Client: The target is a DUF2695 domain-containing protein from Amycolatopsis: MPEATSDHNGLLNVLGISSRELESLLKFVDVRLCAEGCDNTLRHAEHWAEANDVGWPRLSDGLAESGAYCDCEIVANLASFFDAA

The starting nanobody, numbered sequentially rather than by an antibody scheme, is: QVQLQESGGGLVQAGGSLRLSCTTSGFTDNFYILSWFRQAPGEEREFVGAILMSDDITDYADSVKGRFTISRDNAKNTFYLQMNSLKTEDTAVYYCAARRLGFLREDLSNEYDYWGQGTQVTVSS

Modelled complex:
Amino acid sequence: MPEATSDHNGLLNVLGISSRELESLLKFVDVRLCAEGCDNTLRHAEHWAEANDVGWPRLSDGLAESGAYCDCEIVANLASFFDAA
Amino acid sequence: QVQLQESGGGLVQAGGSLRLSCTTSGFTDNFYILSWFRQAPGEEREFVGAILMSDDITDYADSVKGRFTISRDNAKNTFYLQMNSLKTEDTAVYYCAARRLGFLREDLSNEYDYWGQGTQVTVSS
């Protein structure tokens, strides 16, 4: 279905979320890191998934495939999605 | 260049309310987190709460949840900290601060790049 085959669409497909959801995830994690920091887990991303009714197993597998094993790495490693714009 | 300036600090009785303002300038886009911190004498600076410039997603330290609210007035380039049900423990110098969203930073740090000079809030019993 109609998403282009760019690197950005590949990332969205791996994560199983829309571009709007990815932006929401990144913003949420960023704000949570301000409040509570990173404990070297994906706890903030998992809270986001629960709050947004997104399946955590697929999202966490996609994050790991993208090099993100903790919340800090989500911010670090998915930044290129928005820089390419 | 980004500049921040706090105002609205003062003396208030416990149980009372106070609203702090942070006037901002120099942002070239809306990809920033705007935050309030506080520091009591002899203590490390403590996160109070934050708001995203691009949309009004907020978060707060547990010690202030339910009592403090952050909001923005985009037309005035100002964001606010509304403090209700104040306790003597809230006494501190309050700072507003800003940093670029971490997923847009080249250095990937969570450090805040821009700070105001601080405003004193004193809560008396």

Where do they meet?

Consultant: Mainly along the target's helical stretch from Leu26 to Glu36, and around its Ala76, Ala79 and Phe82. The binder covers nonpolar patches there and forms salt bridges with target Lys27, Asp30 and Arg32. All structures and binding effects here are computed, and none has been checked by experiment.

Client: The first round is Y112P in CDR3, where the tyrosine only grazes target Cys34. What happens?

Consultant: The variant is less likely to bind, by the model, and has no reliable pose. So faint a contact hardly explains that; proline may distort the base of the loop.

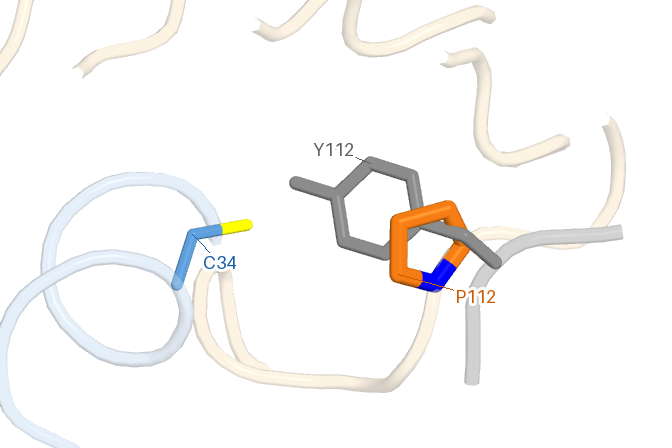
Y112P laid onto the earlier pose near target Cys34, with the old side chain gray, the new one orange and target residues blue. Here and below, any dashes link polar atoms that lie close in one sampled model; the text follows the consensus of the predictions, so the two can differ.

Client: What about F103V in CDR3? The ring lies against target Leu26, Lys27, Ala79 and Phe82.

Consultant: Predicted affinity falls. No convincing complex emerges, probably because valine is too short to fill that largely hydrophobic patch.

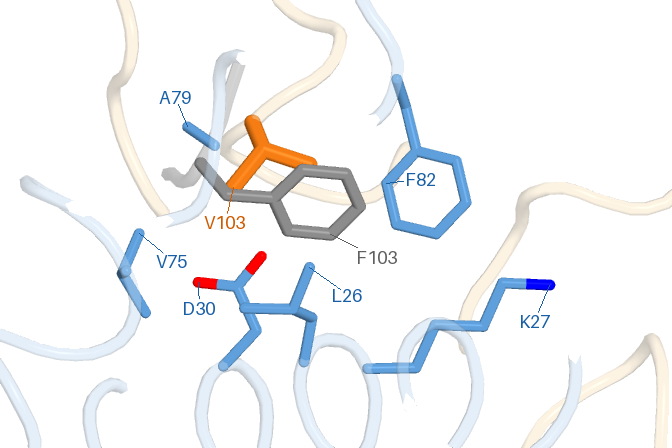
F103V among target Leu26, Lys27, Ala79 and Phe82.

Client: And L101R, in the same loop, where leucine rests on target Asp30?

Consultant: This is expected to be a weaker binder, so the starting design remains the baseline. Its placement is uncertain. Although arginine could pair with Asp30, nearby target Lys27 may repel it.

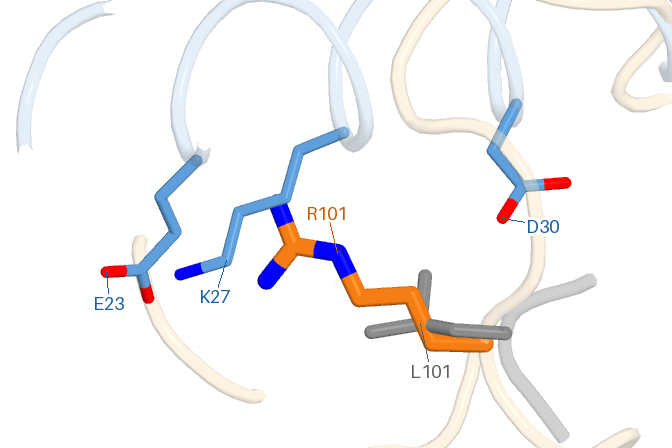
L101R laid onto the earlier pose beside target Glu23, Lys27 and Asp30.

Client: Next come D59P in CDR2 and L108V in CDR3. Asp59 touches target Ala35 and forms a salt bridge with target Arg32, while Leu108 contacts target Ala76.

Consultant: The modelled interface improves, and both replacements enter the baseline. Pro59 sits against target Val31, Arg32 and Ala35, and Val108 keeps the Ala76 contact. Binder Ile57 gains target Phe28, and binder Asp62 no longer lies near the like charge of target Glu36. Nonpolar packing and reduced repulsion may outweigh the lost salt bridge, but neither replacement can be credited alone.

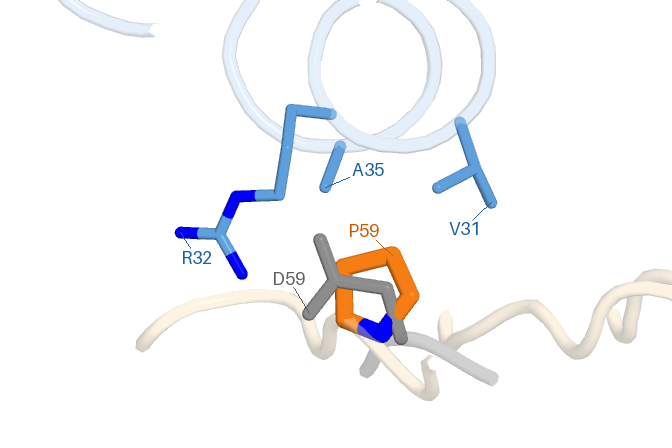
D59P beside target Val31, Arg32 and Ala35.

Client: What does E106K do? That CDR3 glutamate has no lasting contact with the target.

Consultant: Predicted affinity rises, and Lys106 is carried forward. It only brushes target Asp83, and a salt bridge from binder Lys65 to target Glu36 is lost, so contacts explain little. A positive charge may simply suit this acidic target better.

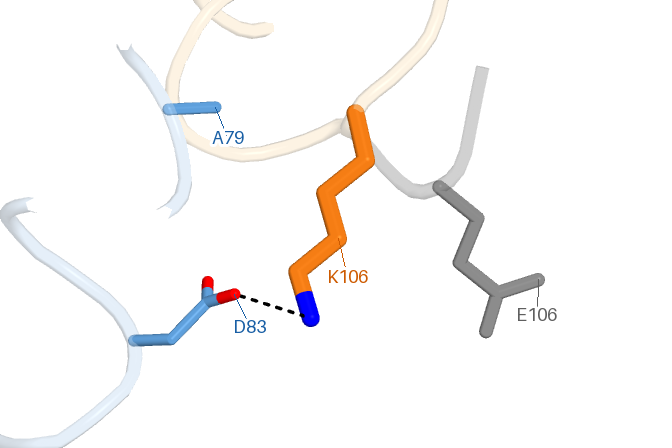
E106K near target Ala79 and Asp83.

Client: How about F31W in CDR1 with G102F in CDR3? Phe31 touches target Met1 and Pro2, and the Gly102 backbone hydrogen-bonds to target Asp30.

Consultant: The modelled interface deteriorates. The pose shifts, with Trp31 meeting target Glu23 and Phe82. Phe102 keeps the backbone bond and covers target Leu26, Lys27 and Ala79, while binder Phe103 loses target Leu26, Ala79 and Phe82. The adjacent rings may compete for one patch, though the tryptophan could also be responsible.

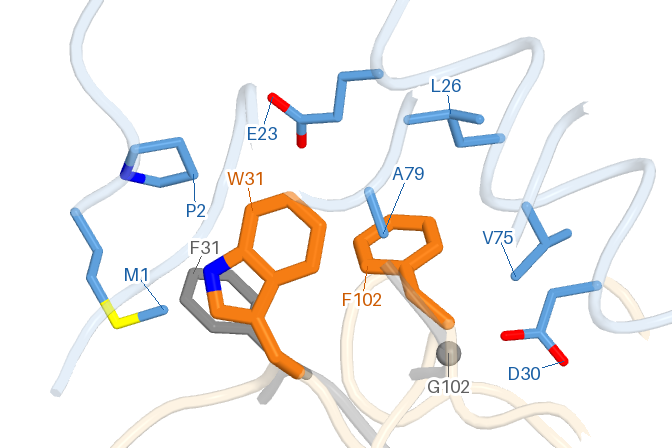
G102F and F31W with target Met1, Pro2, Glu23, Leu26, Asp30 and Ala79.

Client: And G102N with F103V? The glycine bonds to target Asp30, and the ring covers target Leu26, Ala79 and Phe82.

Consultant: Predicted affinity falls sharply. Asn102 adds a side-chain hydrogen bond to Asp30, but binder Arg99 loses its salt bridge there. Val103 reaches target Val75 and Phe82 but misses Leu26 and Ala79, and binder Ile33 and Phe47 also lose contacts. The new bonding apparently cannot make up for these losses.

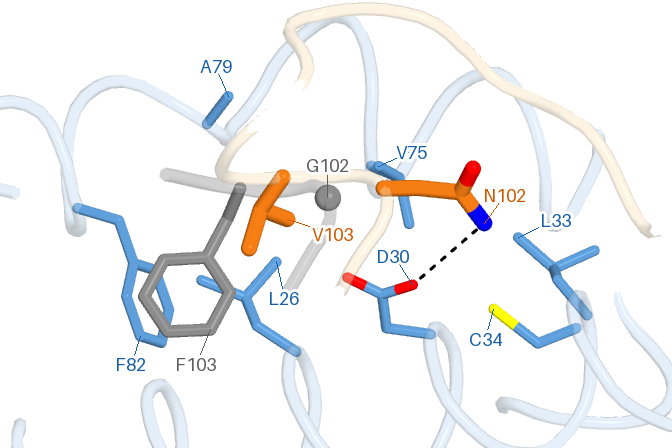
F103V and G102N among target Leu26, Asp30, Val75, Ala79 and Phe82.

Client: What of K106R, where the lysine just skims target Asp83?

Consultant: The expectation is a weaker binder, so lysine stays. Yet Arg106 forms a salt bridge with Asp83, and binder Pro59 and Phe103 gain contacts. The contacts do not account for this result.

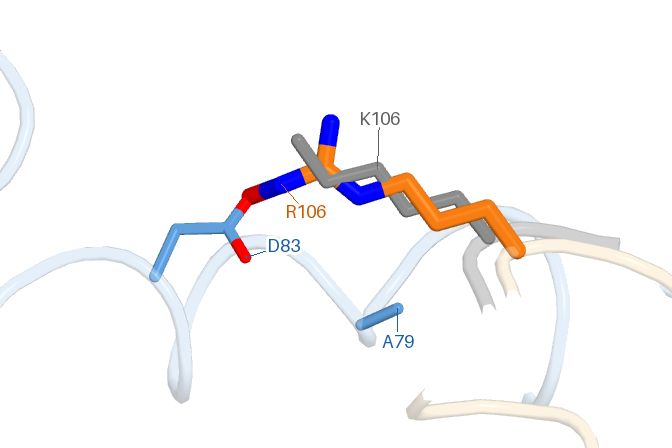
K106R near target Ala79 and Asp83.

Client: This round is G102R alone. The glycine offers only its backbone bond to target Asp30.

Consultant: Predicted affinity is higher, and Arg102 joins the baseline. It keeps that bond and lies along target Asp30 and Val75. Binder Lys65 regains its bridge to target Glu36 and binder Phe103 regains target Lys27, though binder Val108 leaves target Ala76. A flexible, positive side chain plausibly suits this spot beside an acid without displacing Phe103.

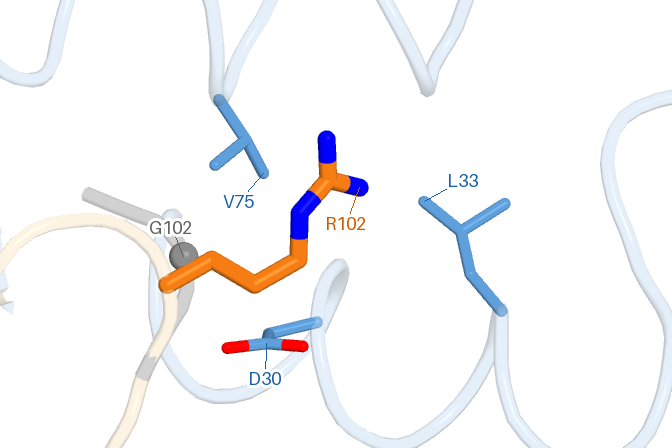
G102R beside target Asp30, Leu33 and Val75.

Client: What follows from I33P in CDR1? The isoleucine nestles against target Asp30, Val31 and Cys34.

Consultant: By the model, binding becomes far less likely. No dependable pose is found. Proline removes both a branched side chain and a backbone NH, which probably disrupts central packing and perhaps the local fold.

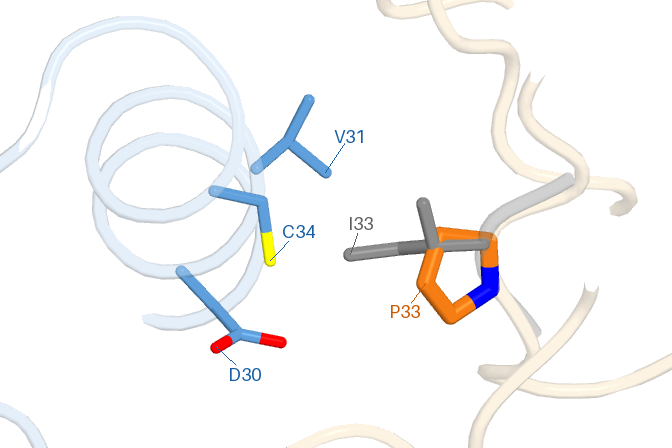
I33P with target Asp30, Val31 and Cys34.

Client: And V108N in CDR3, where the valine now touches target Val75?

Consultant: That is expected to be a stronger binder, and it becomes the baseline. Asn108 hydrogen-bonds to the backbone of Val75 and contacts target Ala76. Its amide probably helps by satisfying a polar group that valine cannot.

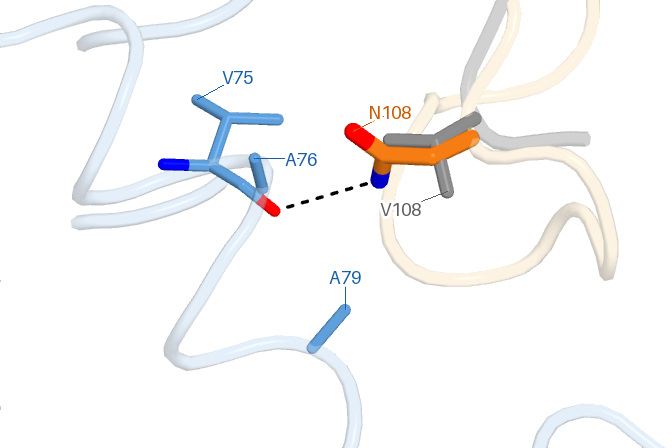
V108N beside target Val75, Ala76 and Ala79.

Client: Suppose P59D and R102G restore two starting residues. Pro59 contacts target Val31 and Ala35, and Arg102 contacts target Asp30 and Val75.

Consultant: The modelled interface deteriorates greatly. Asp59 bonds to the backbone of Ala35, but Gly102 retains only its backbone bond. Binder Asn108 loses its hydrogen bond, and target Glu36 trades its bridge to binder Lys65 for the like charge of binder Asp62. Those changes probably matter, although this round cannot separate the replacements.

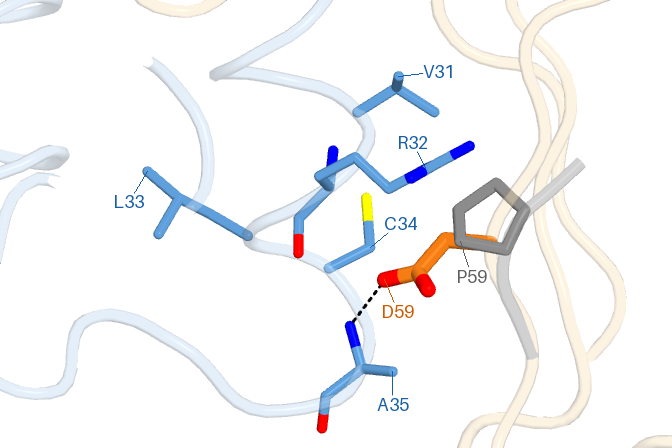
P59D near target Val31, Arg32 and Ala35.

Client: What about N108M? The asparagine bonds to the backbone of target Val75 and touches target Ala76.

Consultant: Predicted affinity is lower. Methionine spreads over target Cys72, Val75 and Ala76, and binder Arg102 gains a salt bridge with target Asp30, but the hydrogen bond is gone. That bond seems worth more here than extra nonpolar contact.

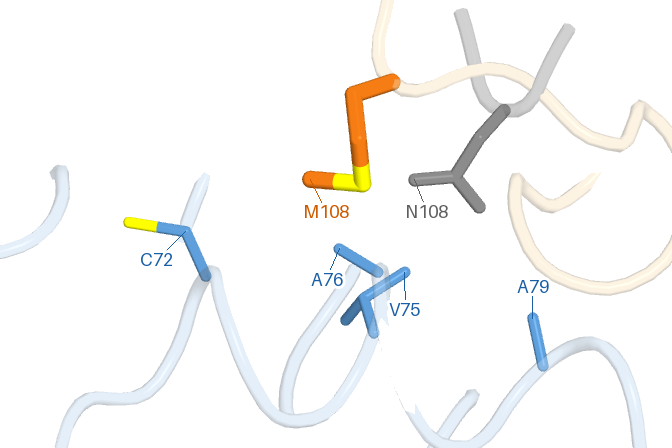
N108M among target Cys72, Val75, Ala76 and Ala79.

Client: And F31N in CDR1? In this baseline the ring only grazes target Glu23 and Lys27.

Consultant: Predicted affinity is essentially unchanged, and the baseline keeps phenylalanine. Asn31 makes only faint contact with Lys27, which suggests a peripheral position.

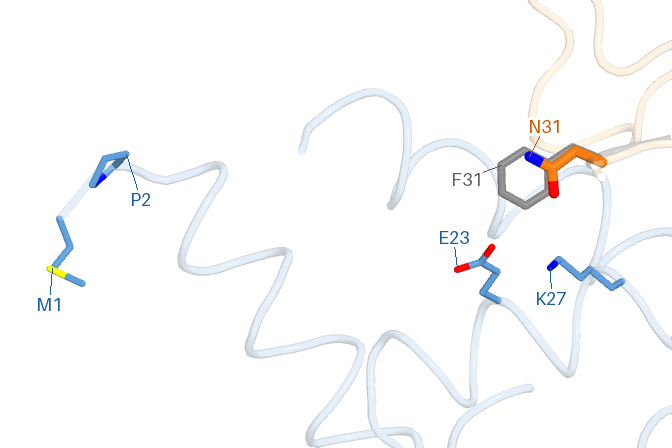
F31N with target Met1, Pro2, Glu23 and Lys27.

Client: How does N108P fare, replacing the amide that meets target Val75 and Ala76?

Consultant: The model makes it less likely to bind. Pro108 holds no stable contact with the target. It cannot donate the hydrogen bond and may also bend the loop away.

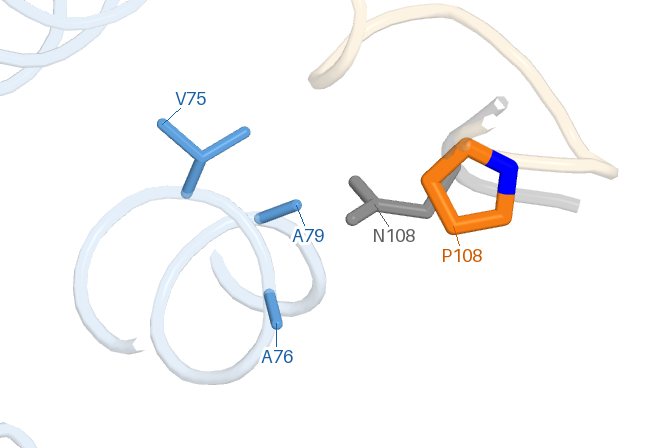
N108P near target Val75, Ala76 and Ala79.

Client: What about R102H, where the arginine lies along target Asp30 and Val75?

Consultant: Predicted affinity falls. Histidine keeps those contacts, including the backbone bond, but binder Asn108 loses its bond to Val75. Arginine's length or charge may help hold the loop in place.

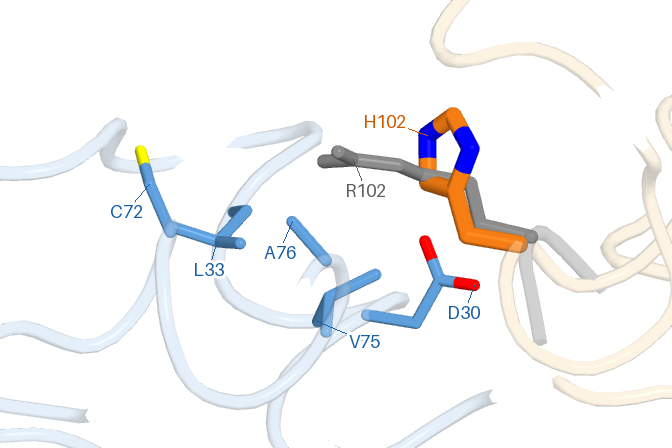
R102H among target Asp30, Leu33, Val75 and Ala76.

Client: Now R99K with R105Y, both in CDR3. Arg99 forms a salt bridge with target Asp30, while Arg105 scarcely reaches target Ala84.

Consultant: A much weaker binder is expected. The pose moves, Lys99 touches target Cys34 instead, and Tyr105 has no persistent contact. Binder Arg102 takes over the Asp30 bridge, but binder Phe47, Leu101 and Asn108 each lose an interaction. Arg99 may anchor the pose, though its replacement is not isolated.

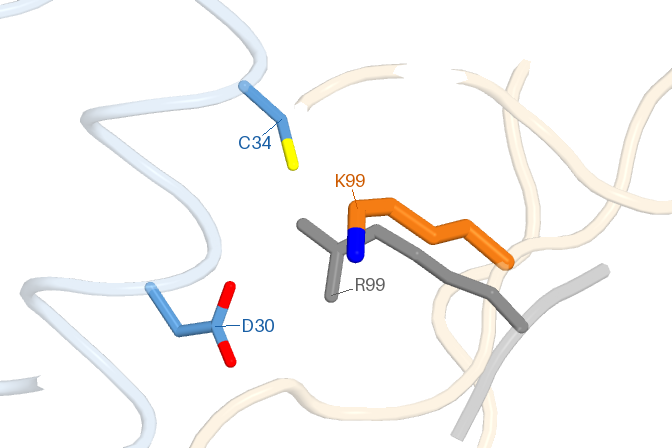
R99K beside target Asp30 and Cys34.

Client: And L34M in CDR1 with P59D? Binder Leu34 has no regular target contact, and Pro59 rests on target Val31 and Ala35.

Consultant: Predicted affinity stays about level, so the baseline stands. Met34 also stays clear of the target. Asp59 touches target Arg32 and bonds to the backbone of Ala35, and binder Thr58 gains a backbone bond to Arg32, perhaps offsetting renewed repulsion between binder Asp62 and target Glu36. This suggests that the large drop with P59D and R102G owes more to losing the arginine.

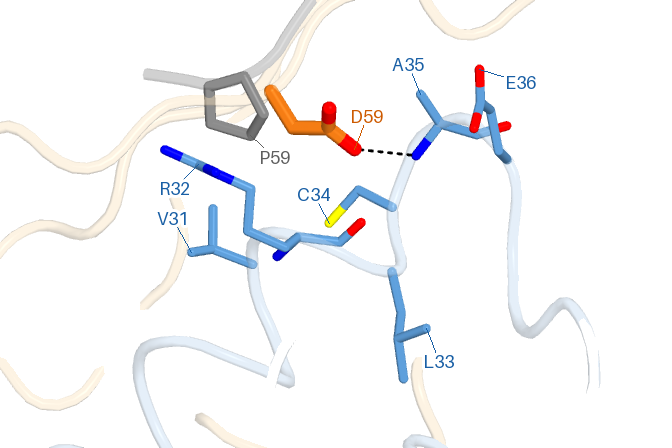
P59D with target Val31, Arg32, Ala35 and Glu36.

Client: Which design is best overall?

Consultant: The one carrying D59P, G102R, E106K and L108N, with a confidently modelled interface and far higher predicted affinity than the start: QVQLQESGGGLVQAGGSLRLSCTTSGFTDNFYILSWFRQAPGEEREFVGAILMSDDITPYADSVKGRFTISRDNAKNTFYLQMNSLKTEDTAVYYCAARRLRFLRKDNSNEYDYWGQGTQVTVSS

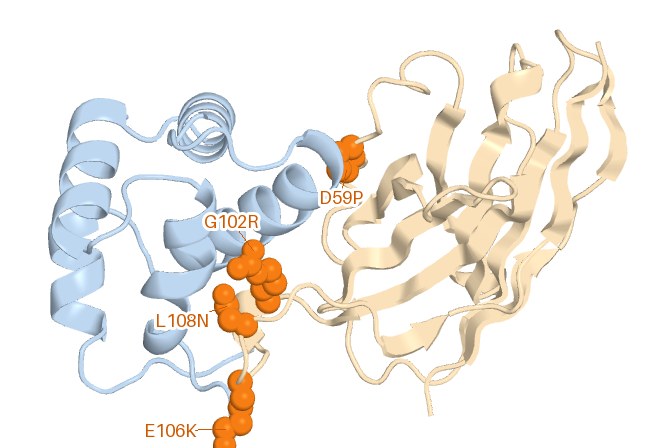
The final complex, with the target pale blue, the binder pale orange and side chains that differ from the start as orange spheres.

Client: So what does this target want from a binder?

Consultant: The predictions favor a hydrophobic core, with branched Ile33 against target Val31 and Cys34, aromatic Phe103 among target Leu26, Ala79 and Phe82, and Leu101 alongside. Around target Asp30, they favor a salt bridge from binder Arg99 and a long, positive side chain at binder position 102. A short amide at 108 suits the backbone of target Val75, and lysine is preferred at 106. Binder positions 31 and 59 appear more tolerant.

They argue against proline at binder positions 33, 108 or 112, a smaller residue at 103, rings at 102, and arginine at 101 or 106. Added contacts alone are a poor guide, especially when they displace the interactions already holding CDR3 against the target.